The target is an RCK N-terminal domain-containing protein from Bacilli, and the sequence used here may cover just one domain of it.

Target sequence: MANSHQQQSFAVLGLGKFGMALPMALLQADQDVFLVIDSNEEVVNDVAHLVTHAVIADATDEDELRDLDIGSFDHVFVTMGENVEGSIITTMLAKKIGAPDVTTRANN

The binder is a nanobody, numbered sequentially along its chain, and it starts as: DVQLQASGGGSVQAGGSLRLSCVASQNLSNNFFVGWYRQVPGSQRERVALIRGGHIRYAGSVEGRFTISRDNAKNSIYLQMNNLKPEDSAVYYCRAIRLRSYWGQGTQVTVSS

Structure prediction before any mutation:
């Protein structure tokens, strides 16, 4: 392992078709912070026991992303499933806010 | 539901220090993001400090001067503010986040030159 205090933070914006598969794969790694957000309360409630942090928020809302300090996460994944317009908006917002590594997963 | 009570604000001269406290009505486990925000009337709320998943983040304007901390055994969140400047004058709100956000009622900080 590299430096023992050097851990990475991950944010997953949206729990679309691939949302849960990605968090589950990342949880097998030694990660410091793992945040999942989705605007659907029931979706967030269903996952809250499986991830370190789950928050009900609208990923297309710049103020909410700034409030959660999305720009300071080491890796941001946008996985909003079939919501292509939302994925584009959220990806642009995450980059605008200053997130250093933004990955967008296509539905197909 | 979590209720938050913020306190410790007051008036100080520039260069002074204040310590804000925020007591929660229930245990704040490490699953909560906790933070301090501030707002001047007529302006948007600004994030000042956030503890998330063992990492601490500060607004650039306060870095090196402010220190956020939490004491889960006392259900408390703190903000130590040193070398205060007039532009730090605002109402300060504590926030705890798990699923939903919970906000304190605010405590006024006034820094005179």

The site on the target combines strand residues (S9, V33, L35, H53 to I56), helical residues (among them E41, V44, R66 to L68 and S72) and the loop residues T52, D69 and F73. It offers exposed backbone, hydrophobic patches and several acidic side chains. Every structure and outcome here is computed, and nothing rests on a binding experiment. Each step makes one or two swaps in the parent, the best design so far, and is judged against it.

## Step 1: N31M

What happens when N31, in the binder's CDR1, becomes methionine?

Result: Predicted binding is essentially unchanged, and the starting design remains the parent. N31 makes a backbone hydrogen bond to the target's H53, which M31 only grazes. The binder's F32 now rests against that histidine, while its R47 loses a hydrogen bond to the backbone of target R66. The gains and losses may cancel.

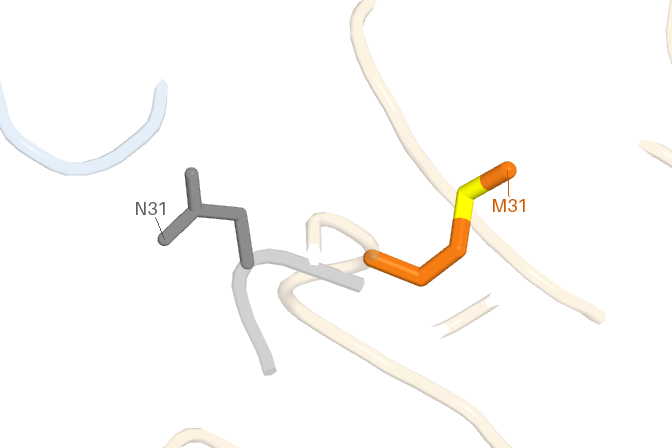
N31M, with the old binder laid onto the new pose and no target residue near enough to draw; close-ups show old side chains in gray, new ones in orange and target residues in blue. Each close-up shows one of several predicted models, with close polar atoms joined by dashes; a bond that most other predictions lack is treated as absent in the text.

## Step 2: L99I

Does it matter if the CDR3 leucine at position 99 becomes its isomer, isoleucine?

Result: L99I is predicted to boost binding and is carried forward. Both residues pair backbone to backbone with the target's A54 and I56 and lie against A54, but I99 also reaches the side chains of V44 and I56. Isoleucine branches at the beta carbon and favors extended backbones, so it plausibly suits this strand pairing while covering more hydrophobic surface.

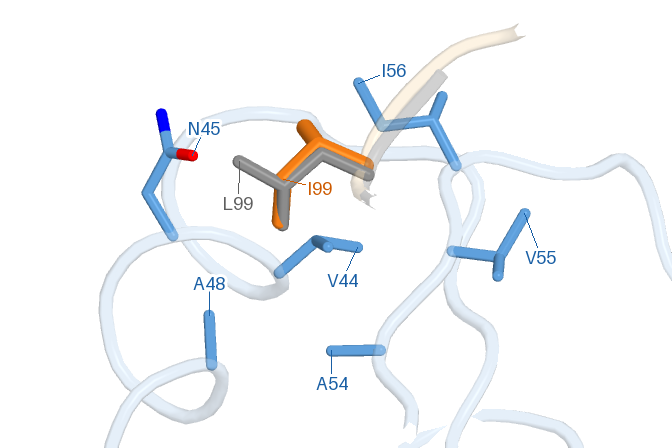
L99I beside target V44, A54, V55 and I56.

## Step 3: F32Y and H55R

How does the binder fare with F32Y in CDR1 and H55R in CDR2?

Result: Together they are predicted to diminish binding. F32 has no lasting target contact, and Y32 merely brushes the target's H53. R55 trades the histidine's packing on target S72 for a hydrogen bond to S9 and a salt bridge with D74. Meanwhile the binder's R47 and R57 lose contacts with target D67 and D69, respectively. A new salt bridge does not guarantee a net gain.

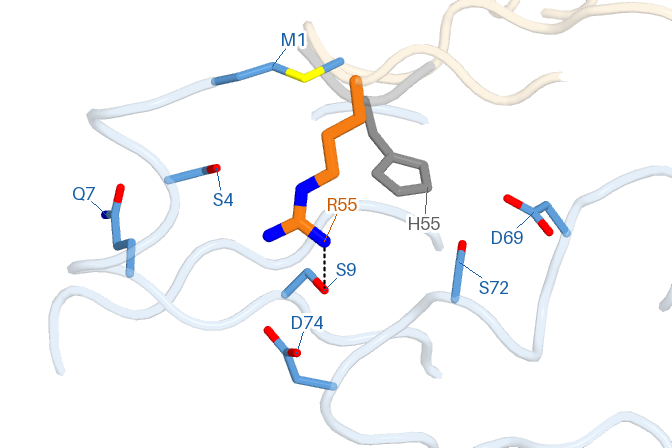
H55R among target S9, D69, S72 and D74.

## Step 4: F32Y

What does F32Y do alone?

Result: It too is predicted to diminish binding. Neither ring holds a steady contact with the target, so the contacts offer no explanation. The added hydroxyl could account for the loss in step 3, which leaves the effect of H55R unsettled.

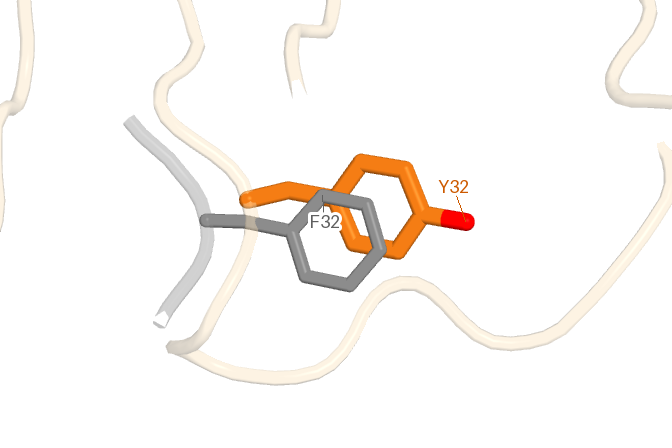
F32Y, with no target residue close enough to show.

## Step 5: L50R and R52Y

What follows from making L50R and R52Y together in CDR2?

Result: The prediction is diminished binding. L50 only skims the target's D67 and D69, whereas R50 hydrogen-bonds to the backbone of R66 and leans on D69. Y52 keeps the arginine's hydrogen bond to target S72 and adds contacts with H53 and D69, but gives up F73. The binder's R47 gains packing on target R66 and loses its bond to the D67 backbone. Crowding of R50 and R47 is one possibility, but neither swap is isolated.

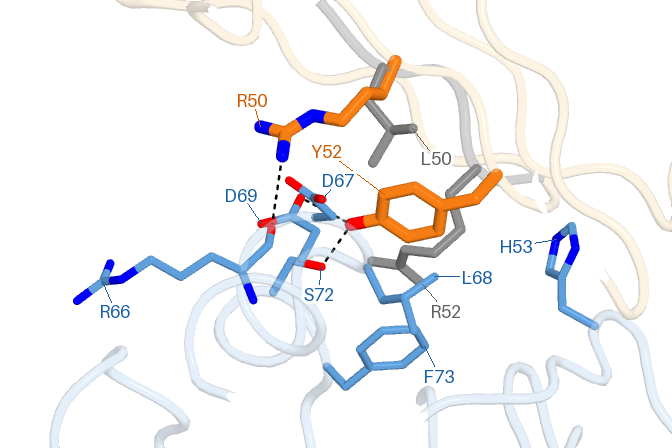
R52Y and L50R near target H53, R66, D69, S72 and F73.

## Step 6: N30Y and R52I

What if N30Y in CDR1 accompanies R52I in CDR2?

Result: This pair is predicted to diminish binding sharply. In the parent, N30 hardly reaches the target's H53, while R52 hydrogen-bonds to S72 and lies against F73. The variant cannot be placed reliably on the target, so its contacts are unknown. Isoleucine's side chain cannot make hydrogen bonds, which may contribute, though Y30 could share the blame.

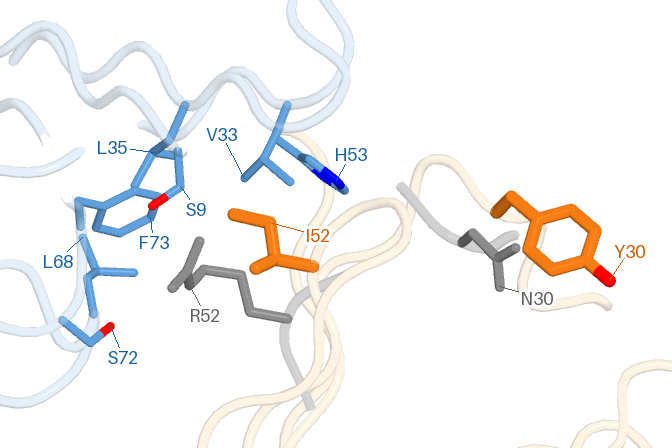
R52I and N30Y with target V33, L35, H53, S72 and F73.

## Step 7: N31M

How does N31M behave now that the parent carries I99?

Result: Here it is predicted to diminish binding. The backbone hydrogen bond to the target's H53 disappears, and M31 finds no stable partner. The binder's F32 replaces F33 against H53, and its Y37 and R95 gain contacts with target D67 and E64, but its R47 lets go of the R66 and D67 backbones. A swap's effect can evidently depend on its parent.

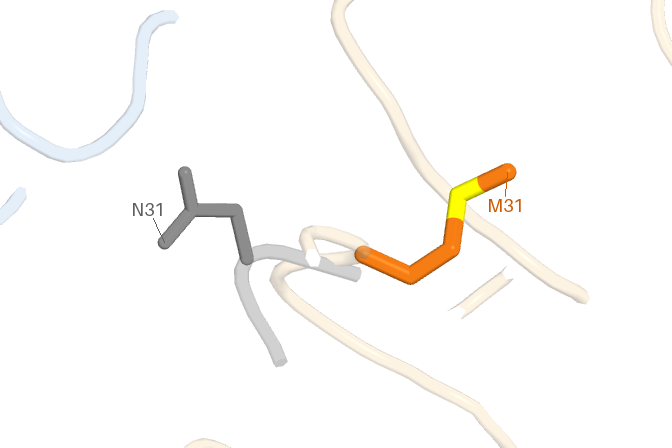
N31M, with the old binder laid onto the new pose and no target residue within drawing range.

## Step 8: N31F and R95Q

What comes of N31F in CDR1 with R95Q in CDR3?

Result: Binding is predicted to diminish. F31 loses the backbone bond to the target's H53, and neutral Q95 loses the salt bridge with D67; neither finds a replacement. The binder's F32 and Y37 pick up contacts with those same target residues, but its R47 slips from the D67 backbone and its I99 stops packing on A54. Either swap could be responsible.

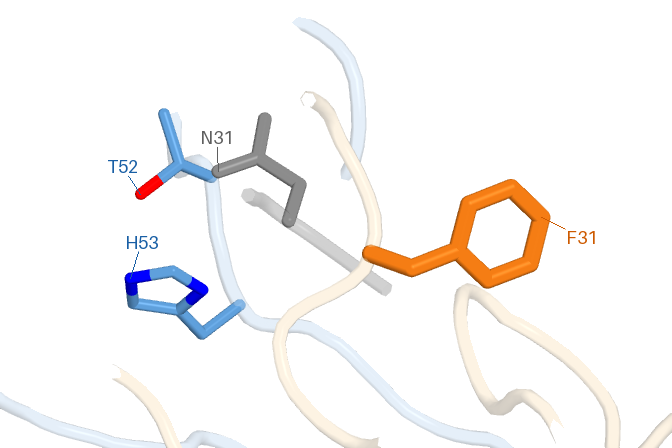
N31F next to target T52 and H53.

## Step 9: G54D

What is the effect of putting aspartate in place of the CDR2 glycine at position 54?

Result: G54D leaves predicted binding about level, so the parent stays. Neither residue engages the target steadily, although the binder's R52 gains packing on target H53. The new charge probably lies too far from the interface to matter.

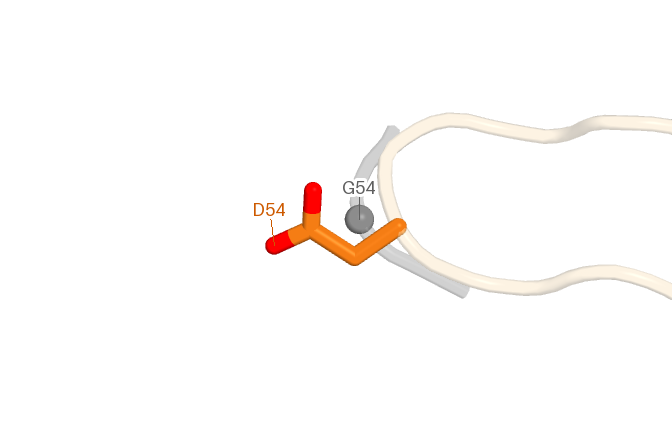
G54D, with no target residue near enough to appear.

## Step 10: N31S

How does a small polar residue, serine, do at binder position 31?

Result: N31S is predicted to diminish binding. S31 retains the backbone hydrogen bond to the target's H53, so the contacts do not explain the drop. That bond cannot be the whole story at this position; the asparagine side chain may help shape CDR1.

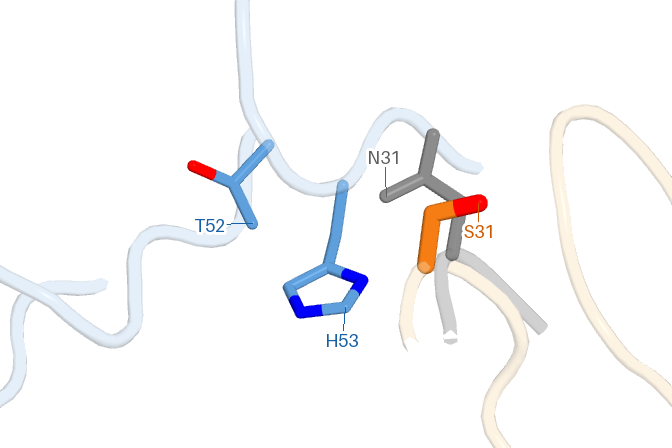
N31S beside target T52 and H53.

## Step 11: H55Y

What changes when the CDR2 histidine at position 55 becomes tyrosine?

Result: Diminished binding is predicted for H55Y. The histidine sits against the target's S72, while the larger tyrosine settles on S9 and V33. R55 also left S72 in step 3, which hints that this contact is worth more than its replacements.

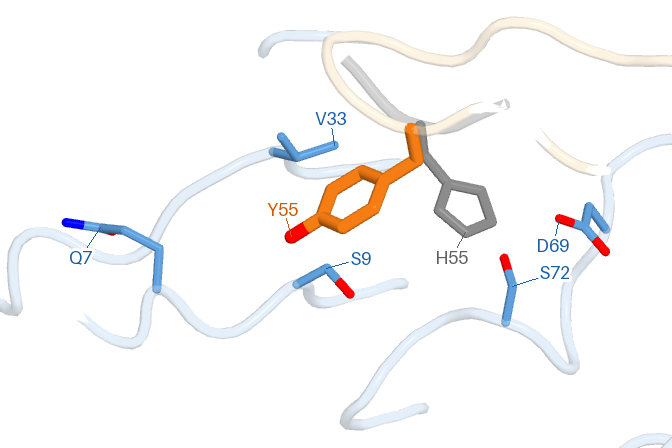
H55Y among target S9, V33, D69 and S72.

## Step 12: N31L and G53L

What do leucines at binder positions 31 (CDR1) and 53 (CDR2) bring?

Result: N31L with G53L is predicted to diminish binding. L53 packs against the target's V33 and H53, where glycine had almost no contact, but L31 forfeits the backbone bond to H53. The binder's F32 and Y37 gain packing, while its F33, R47 and I99 lose contacts with target H53, D67 and V44, respectively. Since other replacements of N31 fare poorly on this parent, G53L cannot be judged separately.

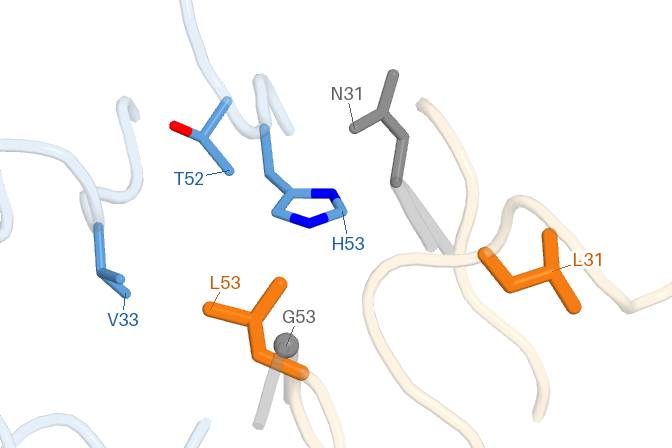
G53L and N31L near target V33, T52 and H53.

## Step 13: F33L and R57G

What happens when two side chains shrink, through F33L in CDR1 and R57G in CDR2?

Result: The pair is predicted to boost binding, and both swaps enter the parent. F33 lies against the target's L35, H53 and L68; L33 keeps H53 and meets F34. G57 surrenders the arginine's packing and salt bridge with target D69. The binder's Y37 now packs on target D67 and hydrogen-bonds to its backbone, and L50 reaches L68, while R47 and R95 lose their bonds to D67. Less bulk may let the surfaces settle together better, but neither swap can claim the credit alone.

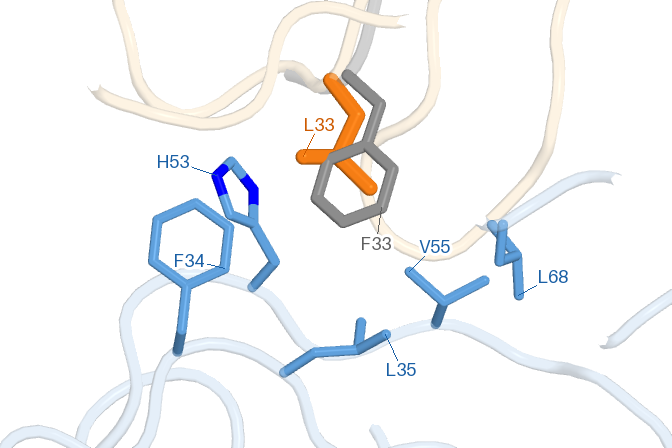
F33L with target F34, L35, H53, V55 and L68.

## Step 14: G57K

What if binder position 57 regains a positive charge, this time as lysine?

Result: G57K is predicted to diminish binding. K57 rests on the target's D69, which glycine scarcely reaches, and the binder's R52 gains a salt bridge with D69 and hydrogen bonds to the L68 and D69 backbones. These additions do not explain the loss. Glycine's small size or backbone freedom may be what suits this position.

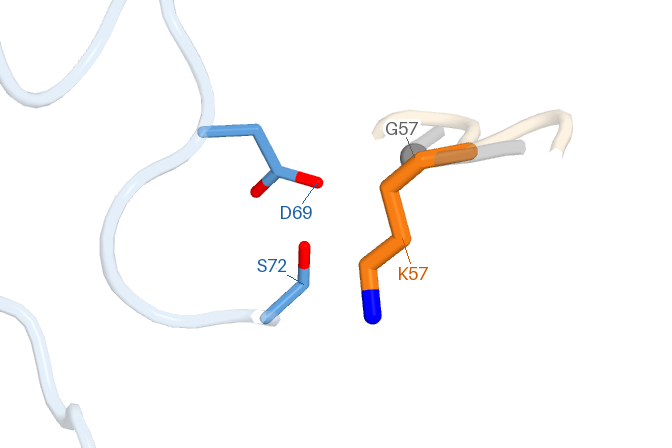
G57K beside target D69 and S72.

## Step 15: R95N

How does the design respond when R95, at the base of CDR3, becomes asparagine?

Result: R95N is predicted to diminish binding greatly. In this parent R95 only brushes the target's D67 and L68, and N95 has no steady contact. The larger changes lie elsewhere: the binder's I99 loses both its backbone pairing and its packing with target A54, and its R47 loses the R66 backbone, although R52 gains a salt bridge with D69. R95 may support CDR3 or supply useful charge near an acidic surface.

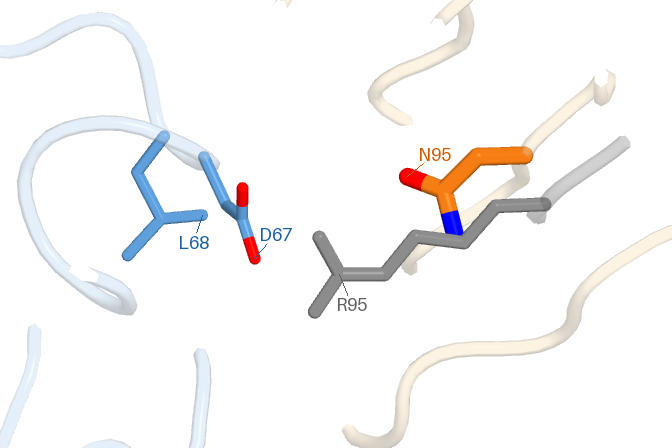
R95N near target D67 and L68.

## Step 16: R52D and G53W

What do the neighboring CDR2 swaps R52D and G53W do together?

Result: They are predicted to diminish binding. R52 packs against the target's F34, S72 and F73 and hydrogen-bonds to both the side chain and backbone of S72. D52 keeps only a glancing touch on F73. W53 adds packing on target T52 and H53 and a hydrogen bond to H53. A short, acidic residue near target D69 is the likelier culprit, though this pair cannot prove it.

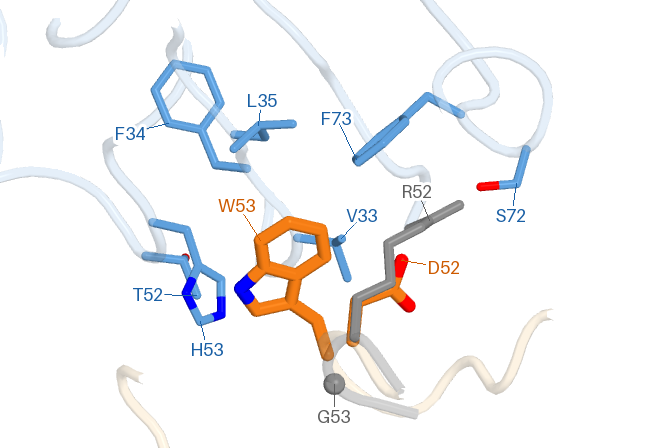
R52D and G53W among target F34, T52, H53, S72 and F73.

## Step 17: R52N

How does neutral asparagine perform at binder position 52?

Result: Predicted binding diminishes with R52N. The shorter side chain still meets the target's F73 but loses F34 and all contact with S72. This single swap suggests that arginine's reach and hydrogen-bonding tip matter, in keeping with the paired tyrosine, isoleucine and aspartate variants.

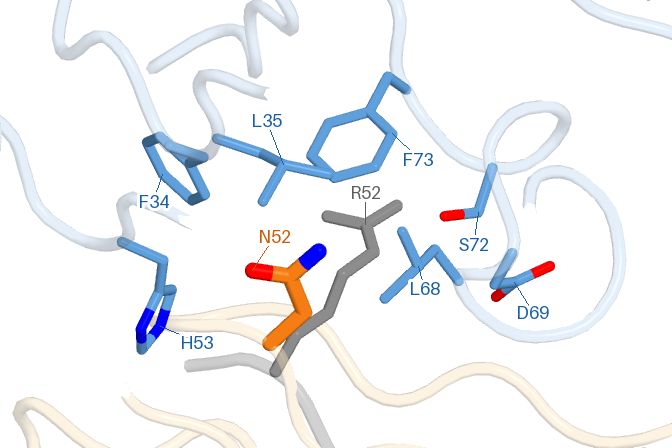
R52N with target F34, S72 and F73.

## Step 18: G53R

What does arginine do in place of the CDR2 glycine at position 53?

Result: G53R is predicted to boost binding and is kept. Glycine barely reaches the target's F34, whereas R53 lies along T52 and makes a backbone hydrogen bond to H53. The binder's R52 also gains packing on that histidine, while its I99 stops packing on target A54. A firmer hold on this stretch of the target probably outweighs that loss.

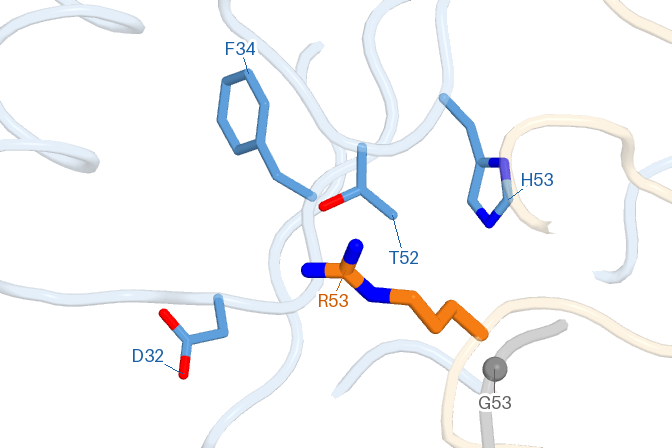
G53R near target D32, F34, T52 and H53.

## The resulting design

The best design overall carries F33L, G53R, R57G and L99I. It is predicted to bind far better than the starting nanobody, and its interface is modelled with confidence.

Final sequence: DVQLQASGGGSVQAGGSLRLSCVASQNLSNNFLVGWYRQVPGSQRERVALIRRGHIGYAGSVEGRFTISRDNAKNSIYLQMNNLKPEDSAVYYCRAIRIRSYWGQGTQVTVSS

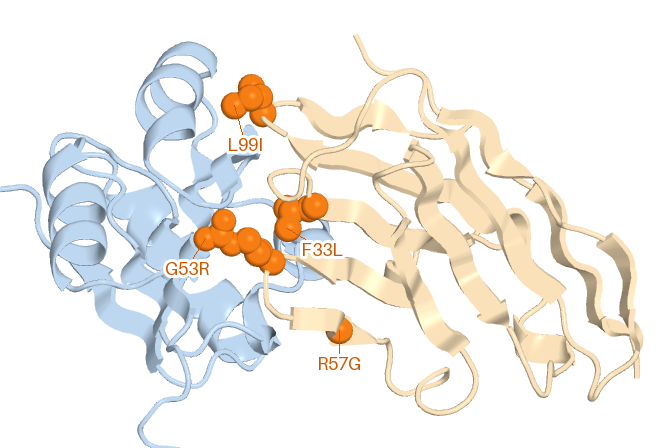
The whole final complex, with the target in pale blue, the binder in pale orange and side chains that differ from the start as orange spheres.

## What this target wants

The predictions favor a CDR3 that pairs its backbone with the target's A54 and I56. Beta-branched I99 covers target V44 and I56, I97 rests on V55, and R100 forms a salt bridge with E41.

Around the target's H53, they favor asparagine at binder position 31 and arginine at 53, each making a backbone hydrogen bond, with L33 packed alongside. Position 52 wants arginine, long enough to lie against target H53 and F73 while bonding to S72.

The target's acidic stretch from R66 to D69 is met by the binder's R45 and R47, which form salt bridges with D67 and D69, with Y37 on D67 and L50 on L68. R95 is best kept despite its faint direct contact, and glycine is preferred to lysine at 57.

The predictions argue against replacing the binder's N31, shortening R52 or R95, and placing tyrosine at 32 or 55. They also warn against judging a swap by the contacts it adds, since several designs gain hydrogen bonds or salt bridges and are still predicted to bind less well.